Reading an antibody interface with a kinesin light chain

A histidine in a proline-rich loop is the landmark of this site on the kinesin light chain from Rotaria. A pair of leucines shares its loop, and a second proline-rich stretch lies alongside. The binder is an antibody Fv. Every structure and binding verdict here is computed, not measured.

Target sequence: MGDYSKSLEFYEKSIKIKETSLPPNHPNLAISYGNIGQVYDNMGNYSKALSFLEKALAIQQKTLLPSHPHIKETMRRINNVKKV

Starting antibody: VH: DVQLQESGPSLVKPSQTLSLTCSVTGDSIETGIGSWIRKFPGNRLEYMGYVDALDYIHYNPSLKSRISITRDTSKNQYYLDLNSVTTEDTATYYCANLKDGYWGQGTLVTVSA VL: DIVLTQSPATLSVTPGNSVSLSCRASQSVSKYLHWYQQKSHESPRLLIKAASTRASGIPSRFSGSGSGTDFTLSINSVETEDFGMYFCQQDSSLPITFGGGTKLEIK

Computed backbone of the complex, before any changes:
Amino acid sequence: MGDYSKSLEFYEKSIKIKETSLPPNHPNLAISYGNIGQVYDNMGNYSKALSFLEKALAIQQKTLLPSHPHIKETMRRINNVKKV
Amino acid sequence: DVQLQESGPSLVKPSQTLSLTCSVTGDSIETGIGSWIRKFPGNRLEYMGYVDALDYIHYNPSLKSRISITRDTSKNQYYLDLNSVTTEDTATYYCANLKDGYWGQGTLVTVSA
Amino acid sequence: DIVLTQSPATLSVTPGNSVSLSCRASQSVSKYLHWYQQKSHESPRLLIKAASTRASGIPSRFSGSGSGTDFTLSINSVETEDFGMYFCQQDSSLPITFGGGTKLEIK
Repeated sequence: MGDYSKSLEFYEKSIKIKETSLPPNHPNLAISYGNIGQVYDNMGNYSKALSFLEKALAIQQKTLLPSHPHIKETMRRINNVKKV
Repeated sequence: DVQLQESGPSLVKPSQTLSLTCSVTGDSIETGIGSWIRKFPGNRLEYMGYVDALDYIHYNPSLKSRISITRDTSKNQYYLDLNSVTTEDTATYYCANLKDGYWGQGTLVTVSA
Repeated sequence: DIVLTQSPATLSVTPGNSVSLSCRASQSVSKYLHWYQQKSHESPRLLIKAASTRASGIPSRFSGSGSGTDFTLSINSVETEDFGMYFCQQDSSLPITFGGGTKLEIK
């Protein structure tokens, strides 16, 4: 739990910085949402994991082609959360 | 309104590099996608490659060793370089945002000795 | 590469009649199939995005259907301004590919 808590603090700080410095829907912000979603998945918080992963996917679907590796990875992560 | 416009030479000699610029107005390319497509005589369209807002780049494998796509967000432009051209590279070249489906007017490039 | 096969290659129609254009993919592209119109001396114009969603400003006589490998563009009551080339395009997989086109011409 300590390793996940430090990772969570790191990604939450990164998200706050990116939200204030990037244009809305910039795909760099989706990277941060994907990473924090993965941390919540690793902690067993599947509700929050899915919430952040779907935020990431929504940005990516607006700004990237559907074949983009980041979209495929985010979809894979969402499917993994839903299996549990 | 977003507009894309291609510019560059209309005639290039074989073995040279074809260099084209796509100038975008009406929106920033900072969050955009820049694609290059060409239309051959006979109306066949070929995707060449693209660059996105993460600077992720994909090239059509058919062109991989010859193609370079870049962007400059400060000039709001995309660029295409196609090396070692032959007469088979004669086509109308388009820049486009294939995510949102808007295209430039196209520029005819003839490769001829 | 995903091959998009369009049929027919040429379709002759009297204005006022309806037509359907086919695009068949060599493997599933899910819904990531898009339709463009290109008239002589013009750039391509997006008609239908993601199989069935009309692009902004496109008349309601254009509609798209299909998923997976078999897609249809329908034009109800063809108007004289509709004649030209029609292409399908997929972006489900890289490289992005285009169909060979259907020429819609006056009968």

The prefixes H: and L: mark the antibody's heavy and light chains, each numbered sequentially, and unprefixed residues belong to the target. Each mutant is made from and compared with the template, meaning the best design so far.

Problem: What does L:S92K do by replacing a small serine in CDR-L3 with a long, positive lysine?

Solution: By the model, the mutant is about as likely to bind, so the template stays. Both side chains only graze S67, and the added charge appears to find no partner.

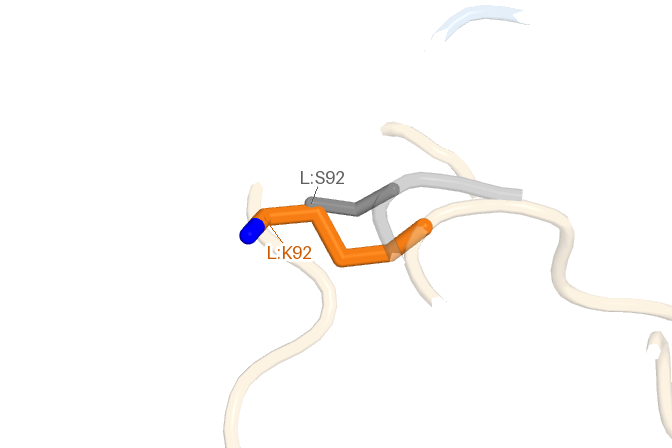
L:S92K, with the old side chain gray and the new one orange; target residues, blue in close-ups, are too distant to appear here. Each close-up shows one of several predicted models, with close polar atoms joined by dashes; the text counts only contacts that most of the models share.

Problem: How does H:D52N fare, trading a CDR-H2 aspartate for its neutral counterpart?

Solution: It is less likely to bind, by the model, and is dropped. Aspartate rests against L64 and hydrogen-bonds to H68. Asparagine only brushes them, and H:L54 also loses L64. Since the shapes are so similar, the carboxylate is probably the better partner for the histidine.

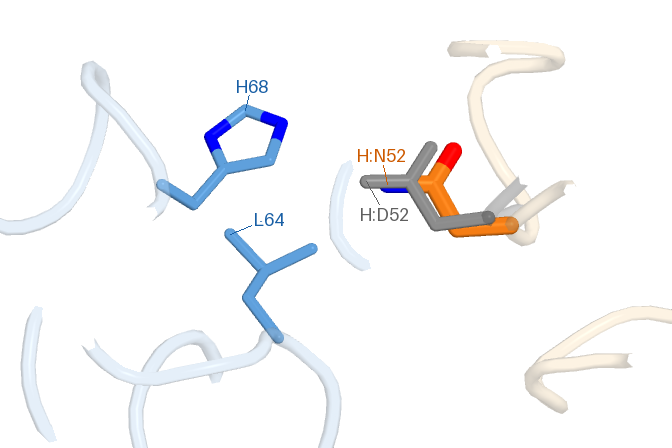
H:D52N beside target L64 and H68.

Problem: What follows from H:E30I, which turns a CDR-H1 glutamate into isoleucine?

Solution: The model finds binding more likely, and this mutant becomes the template. Isoleucine keeps the contact with P23, its backbone gains a hydrogen bond to H26, and H:L54 now reaches H70. A nonpolar side chain may suit the proline ring better and let the loop settle against the target.

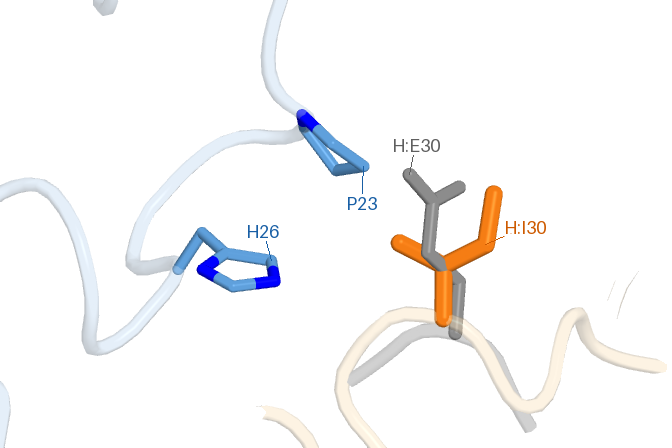
H:E30I with target P23 and H26.

Problem: What happens when H:Y50W enlarges an aromatic ring in CDR-H2?

Solution: Binding becomes far less likely in the model, so tyrosine stays. Tyrosine lies against L65, whereas tryptophan meets H68. H:I33 loses L64, and H:L54 loses L64 and H70. New contacts, from H:L54 to I31 and backbone hydrogen bonds from L:D91 to S67, do not compensate. The larger ring seems to shift the heavy chain off the leucines.

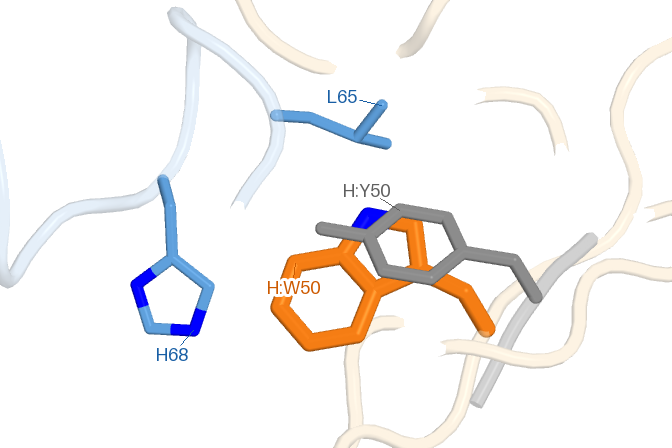
H:Y50W near target L65 and H68.

Problem: How does CDR-H2 respond to H:D52Y, an aromatic ring in place of a short acid?

Solution: The mutant is far less likely to bind, by the model, and is discarded. It cannot be placed reliably on the target, so its contacts are unknown. Tyrosine removes the carboxylate that bonds to H68 and may be too large for the space beside L64.

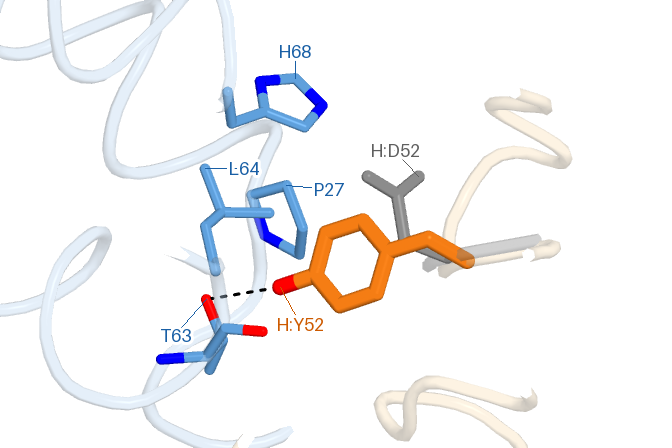
H:D52Y with target P27, T63, L64 and H68.

Problem: Does the extra methyl group of L:S93T matter in CDR-L3?

Solution: The modelled chance of binding is essentially unchanged, and serine remains. It only skims S67, and threonine has no consistent target contact, so there is apparently little to lose.

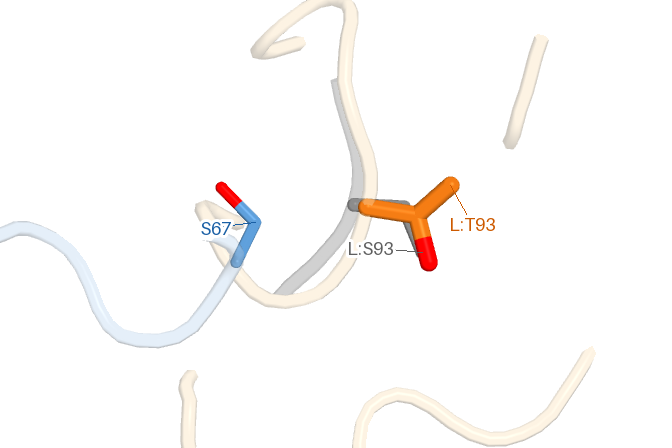
L:S93T and target S67.

Problem: What comes of H:Y56R, which exchanges a CDR-H2 tyrosine for arginine?

Solution: The model rates binding far less likely, and the template stands. Tyrosine lies against H68 and P69, while the mutant has no dependable predicted placement. A flat aromatic face plausibly suits these rings better than a flexible, positive side chain does.

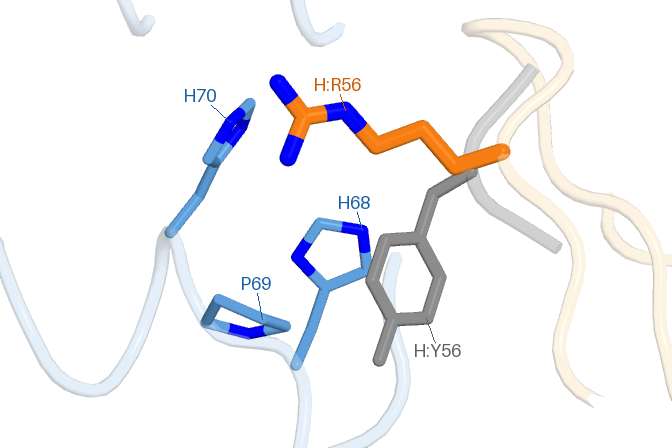
H:Y56R with target H68, P69 and H70.

Problem: What is the effect of H:L54S, making a CDR-H2 leucine small and polar?

Solution: This mutant is less likely to bind, by the model, and is set aside. Leucine bridges both stretches of the site, touching P27 and N28 on one and L64 and H70 on the other. Serine retains only P27, which suggests that the bridge needs nonpolar bulk.

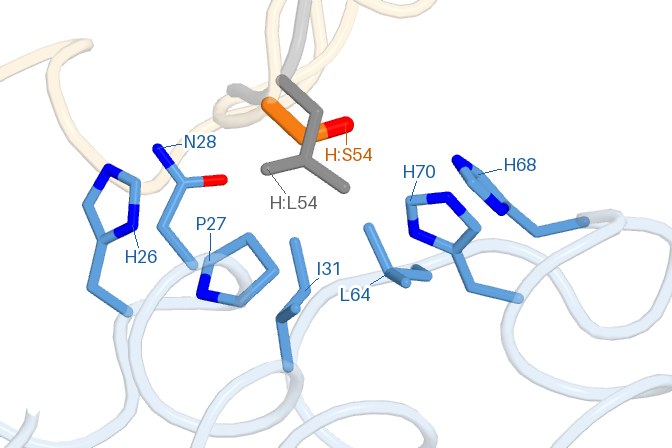
H:L54S among target residues including P27, N28, L64 and H70.

Problem: What happens when L:D91N removes a negative charge from CDR-L3?

Solution: Predicted binding is about as likely as before, and the template is kept. Aspartate sits against P66, while asparagine only brushes L65 and P66. H:K99 gains contact with T63 but loses its hydrogen bond to the L64 backbone. These shifts may offset one another.

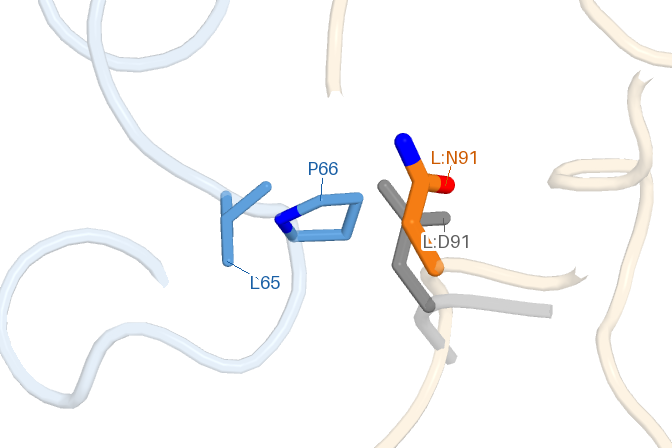
L:D91N beside target L65 and P66.

Problem: How does L:L94D fare, replacing a CDR-L3 leucine with aspartate?

Solution: It is more likely to bind, by the model, and joins H:E30I in the template. Leucine hardly reaches S67, whereas aspartate hydrogen-bonds to it. Either the new bond or the removal of a poorly packed, greasy side chain could explain the gain.

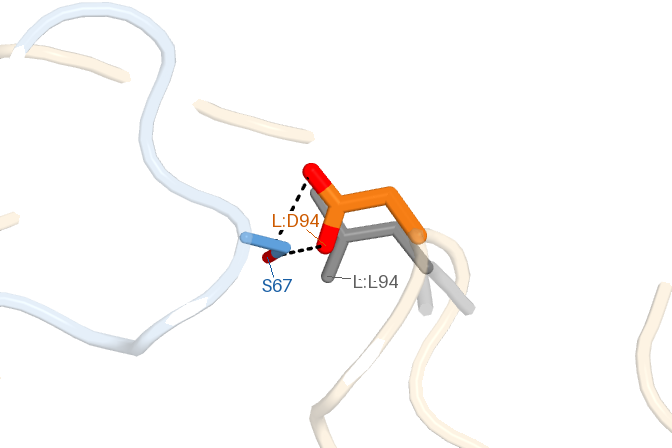
L:L94D next to target S67.

Problem: What does H:Y50W do in CDR-H2 now that the template carries L:D94?

Solution: Again the model makes binding far less likely, and the substitution is rejected. Tryptophan keeps L65 this time and adds H68, and L:D91 gains a backbone hydrogen bond with S67. However, H:L54 loses L64 and H:K99 loses L65. Disturbed packing around the leucines is common to both attempts and is the likely cause.

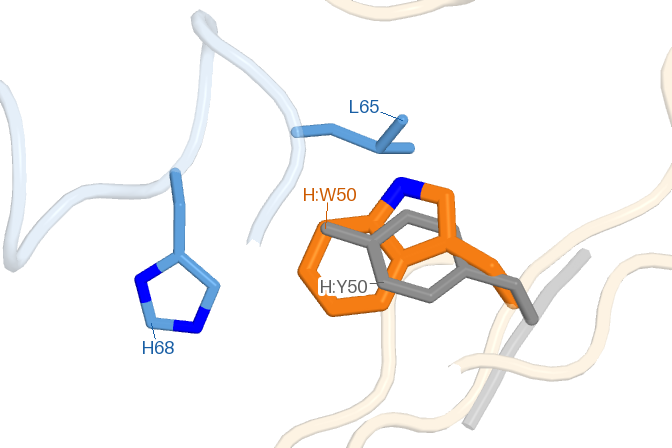
H:Y50W on the updated template, with target L65 and H68.

Problem: How does the CDR-L3 substitution L:S92K behave with the new aspartate nearby?

Solution: The mutant is about as likely to bind, by the model, and is not adopted. Serine now grazes S67 and K72, and lysine grazes only S67. Such faint contacts appear to count for little.

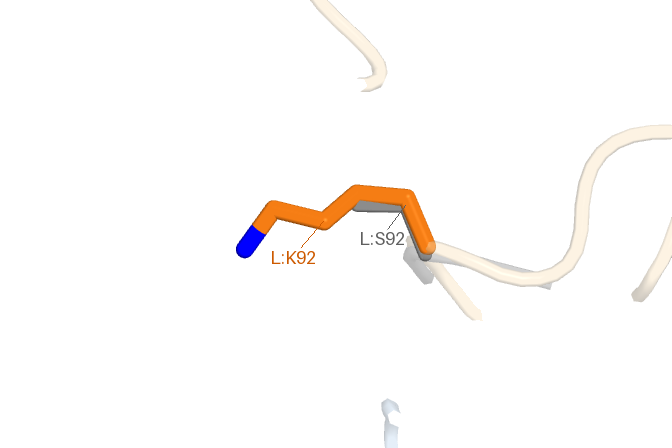
L:S92K on the updated template, with no target residue near enough to draw.

Problem: What does H:I33V do by trimming a carbon from a CDR-H1 side chain?

Solution: The predicted likelihood of binding hardly moves, and isoleucine stays. It touches both L64 and L65, while valine keeps only L65. Other residues around L64 may make the lost contact dispensable.

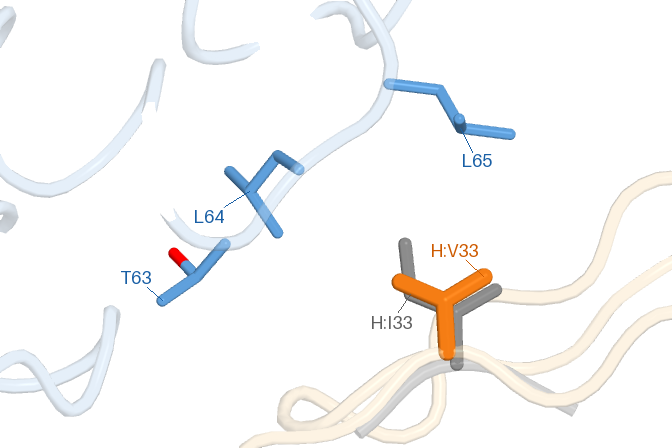
H:I33V with target T63, L64 and L65.

Problem: What happens when L:D94G removes this CDR-L3 side chain altogether?

Solution: By the model, binding is about equally likely, and the template keeps aspartate. Glycine gives up the hydrogen bond to S67 and makes no lasting contact. The earlier gain may therefore owe more to removing leucine than to forming that bond.

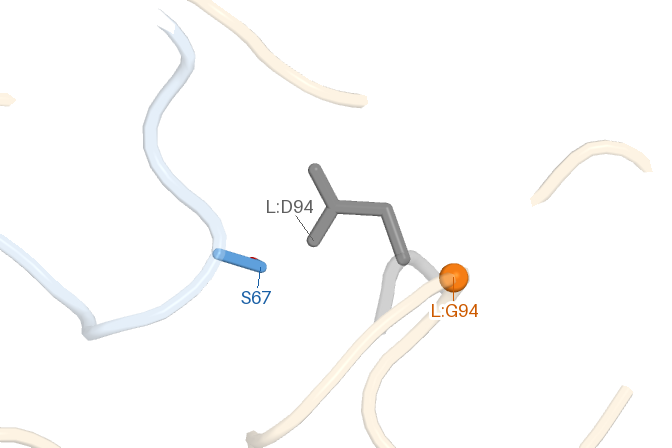
L:D94G and target S67.

Problem: What results from L:S93D, which puts another acid in CDR-L3?

Solution: The model sees no real change in the chance of binding, so the template holds. Serine skims S67, and aspartate skims both S67 and K72. The opposite charges apparently meet too loosely to make a useful salt bridge.

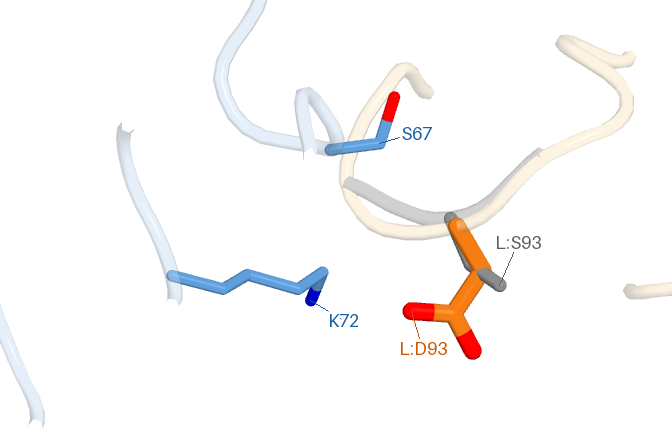
L:S93D with target S67 and K72.

Problem: How does the CDR-H2 substitution H:D52Y fare on the present template?

Solution: Once more it is far less likely to bind, by the model, and is dropped. Aspartate touches L64 and bonds to H68, whereas the tyrosine mutant yields no trustworthy arrangement. Since asparagine costs less, bulk probably adds to the penalty for losing the acid.

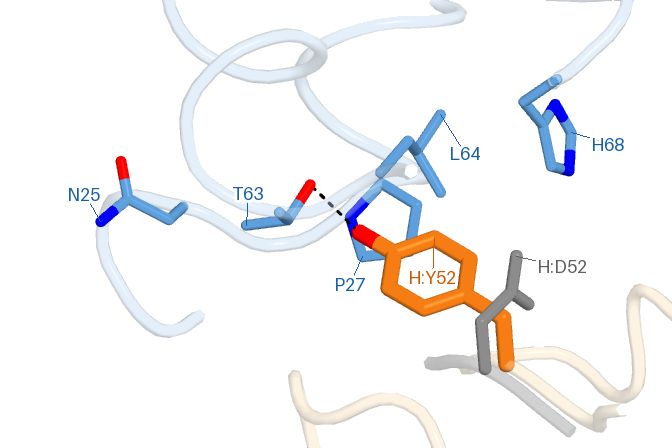
H:D52Y with target N25, P27, T63, L64 and H68.

Problem: What does L:S93P do by placing a proline in CDR-L3?

Solution: The mutant is more likely to bind, by the model, and becomes the template. Serine only grazes S67 and proline has no steady contact, but neighbouring L:S92 now rests against P66. Proline may hold the backbone in a helpful shape, a constraint that threonine and aspartate would not impose.

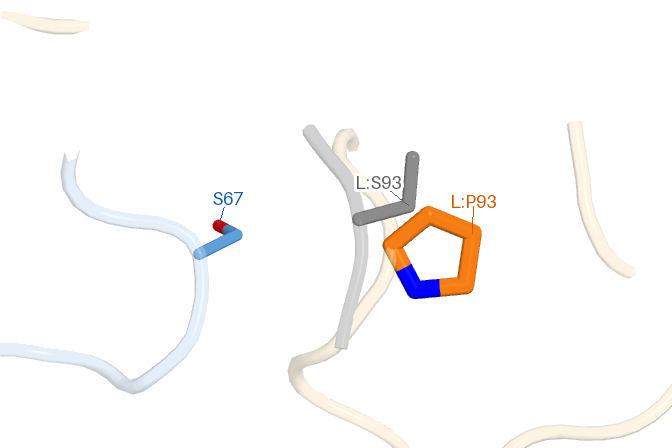
L:S93P with target S67.

The best design overall carries H:E30I, L:L94D and L:S93P. By the model, it is far more likely to bind than the starting antibody, and its interface is predicted with confidence.

Final antibody: VH: DVQLQESGPSLVKPSQTLSLTCSVTGDSIITGIGSWIRKFPGNRLEYMGYVDALDYIHYNPSLKSRISITRDTSKNQYYLDLNSVTTEDTATYYCANLKDGYWGQGTLVTVSA VL: DIVLTQSPATLSVTPGNSVSLSCRASQSVSKYLHWYQQKSHESPRLLIKAASTRASGIPSRFSGSGSGTDFTLSINSVETEDFGMYFCQQDSPDPITFGGGTKLEIK

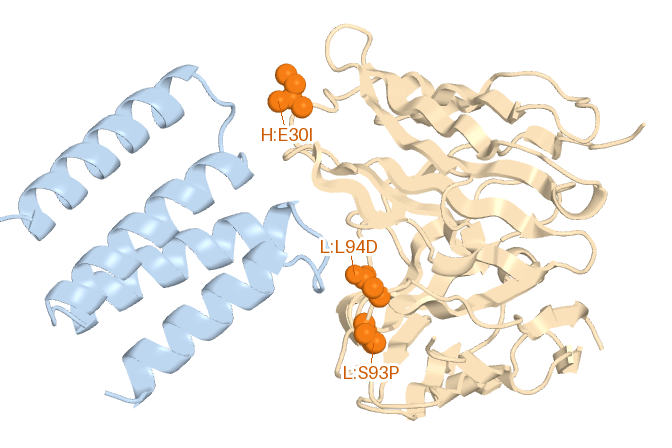
The whole final complex, with the target pale blue, the antibody pale orange and the side chains that differ from the start as orange spheres.

The predictions favor an interface anchored by CDR-H2: a short acid at H:52 for H68, tyrosine at H:50 against L65, an aromatic ring at H:56 against H68 and P69, and leucine at H:54 bridging the site. H:I33 covers the target's leucines, though valine serves about as well. H:K99 bonds to the backbone of Q61 and L64, while H:T31, H:A53 and L:Y32 meet target prolines, but these positions are untested.

Around this core, the predictions prefer isoleucine to glutamate at H:30, proline at L:93, and aspartate or glycine in place of leucine at L:94. Added charge at L:92 or L:93 brings no predicted benefit. The changes they advise against are tryptophan at H:50, a neutral amide or bulky ring at H:52, a small polar residue at H:54, and arginine at H:56.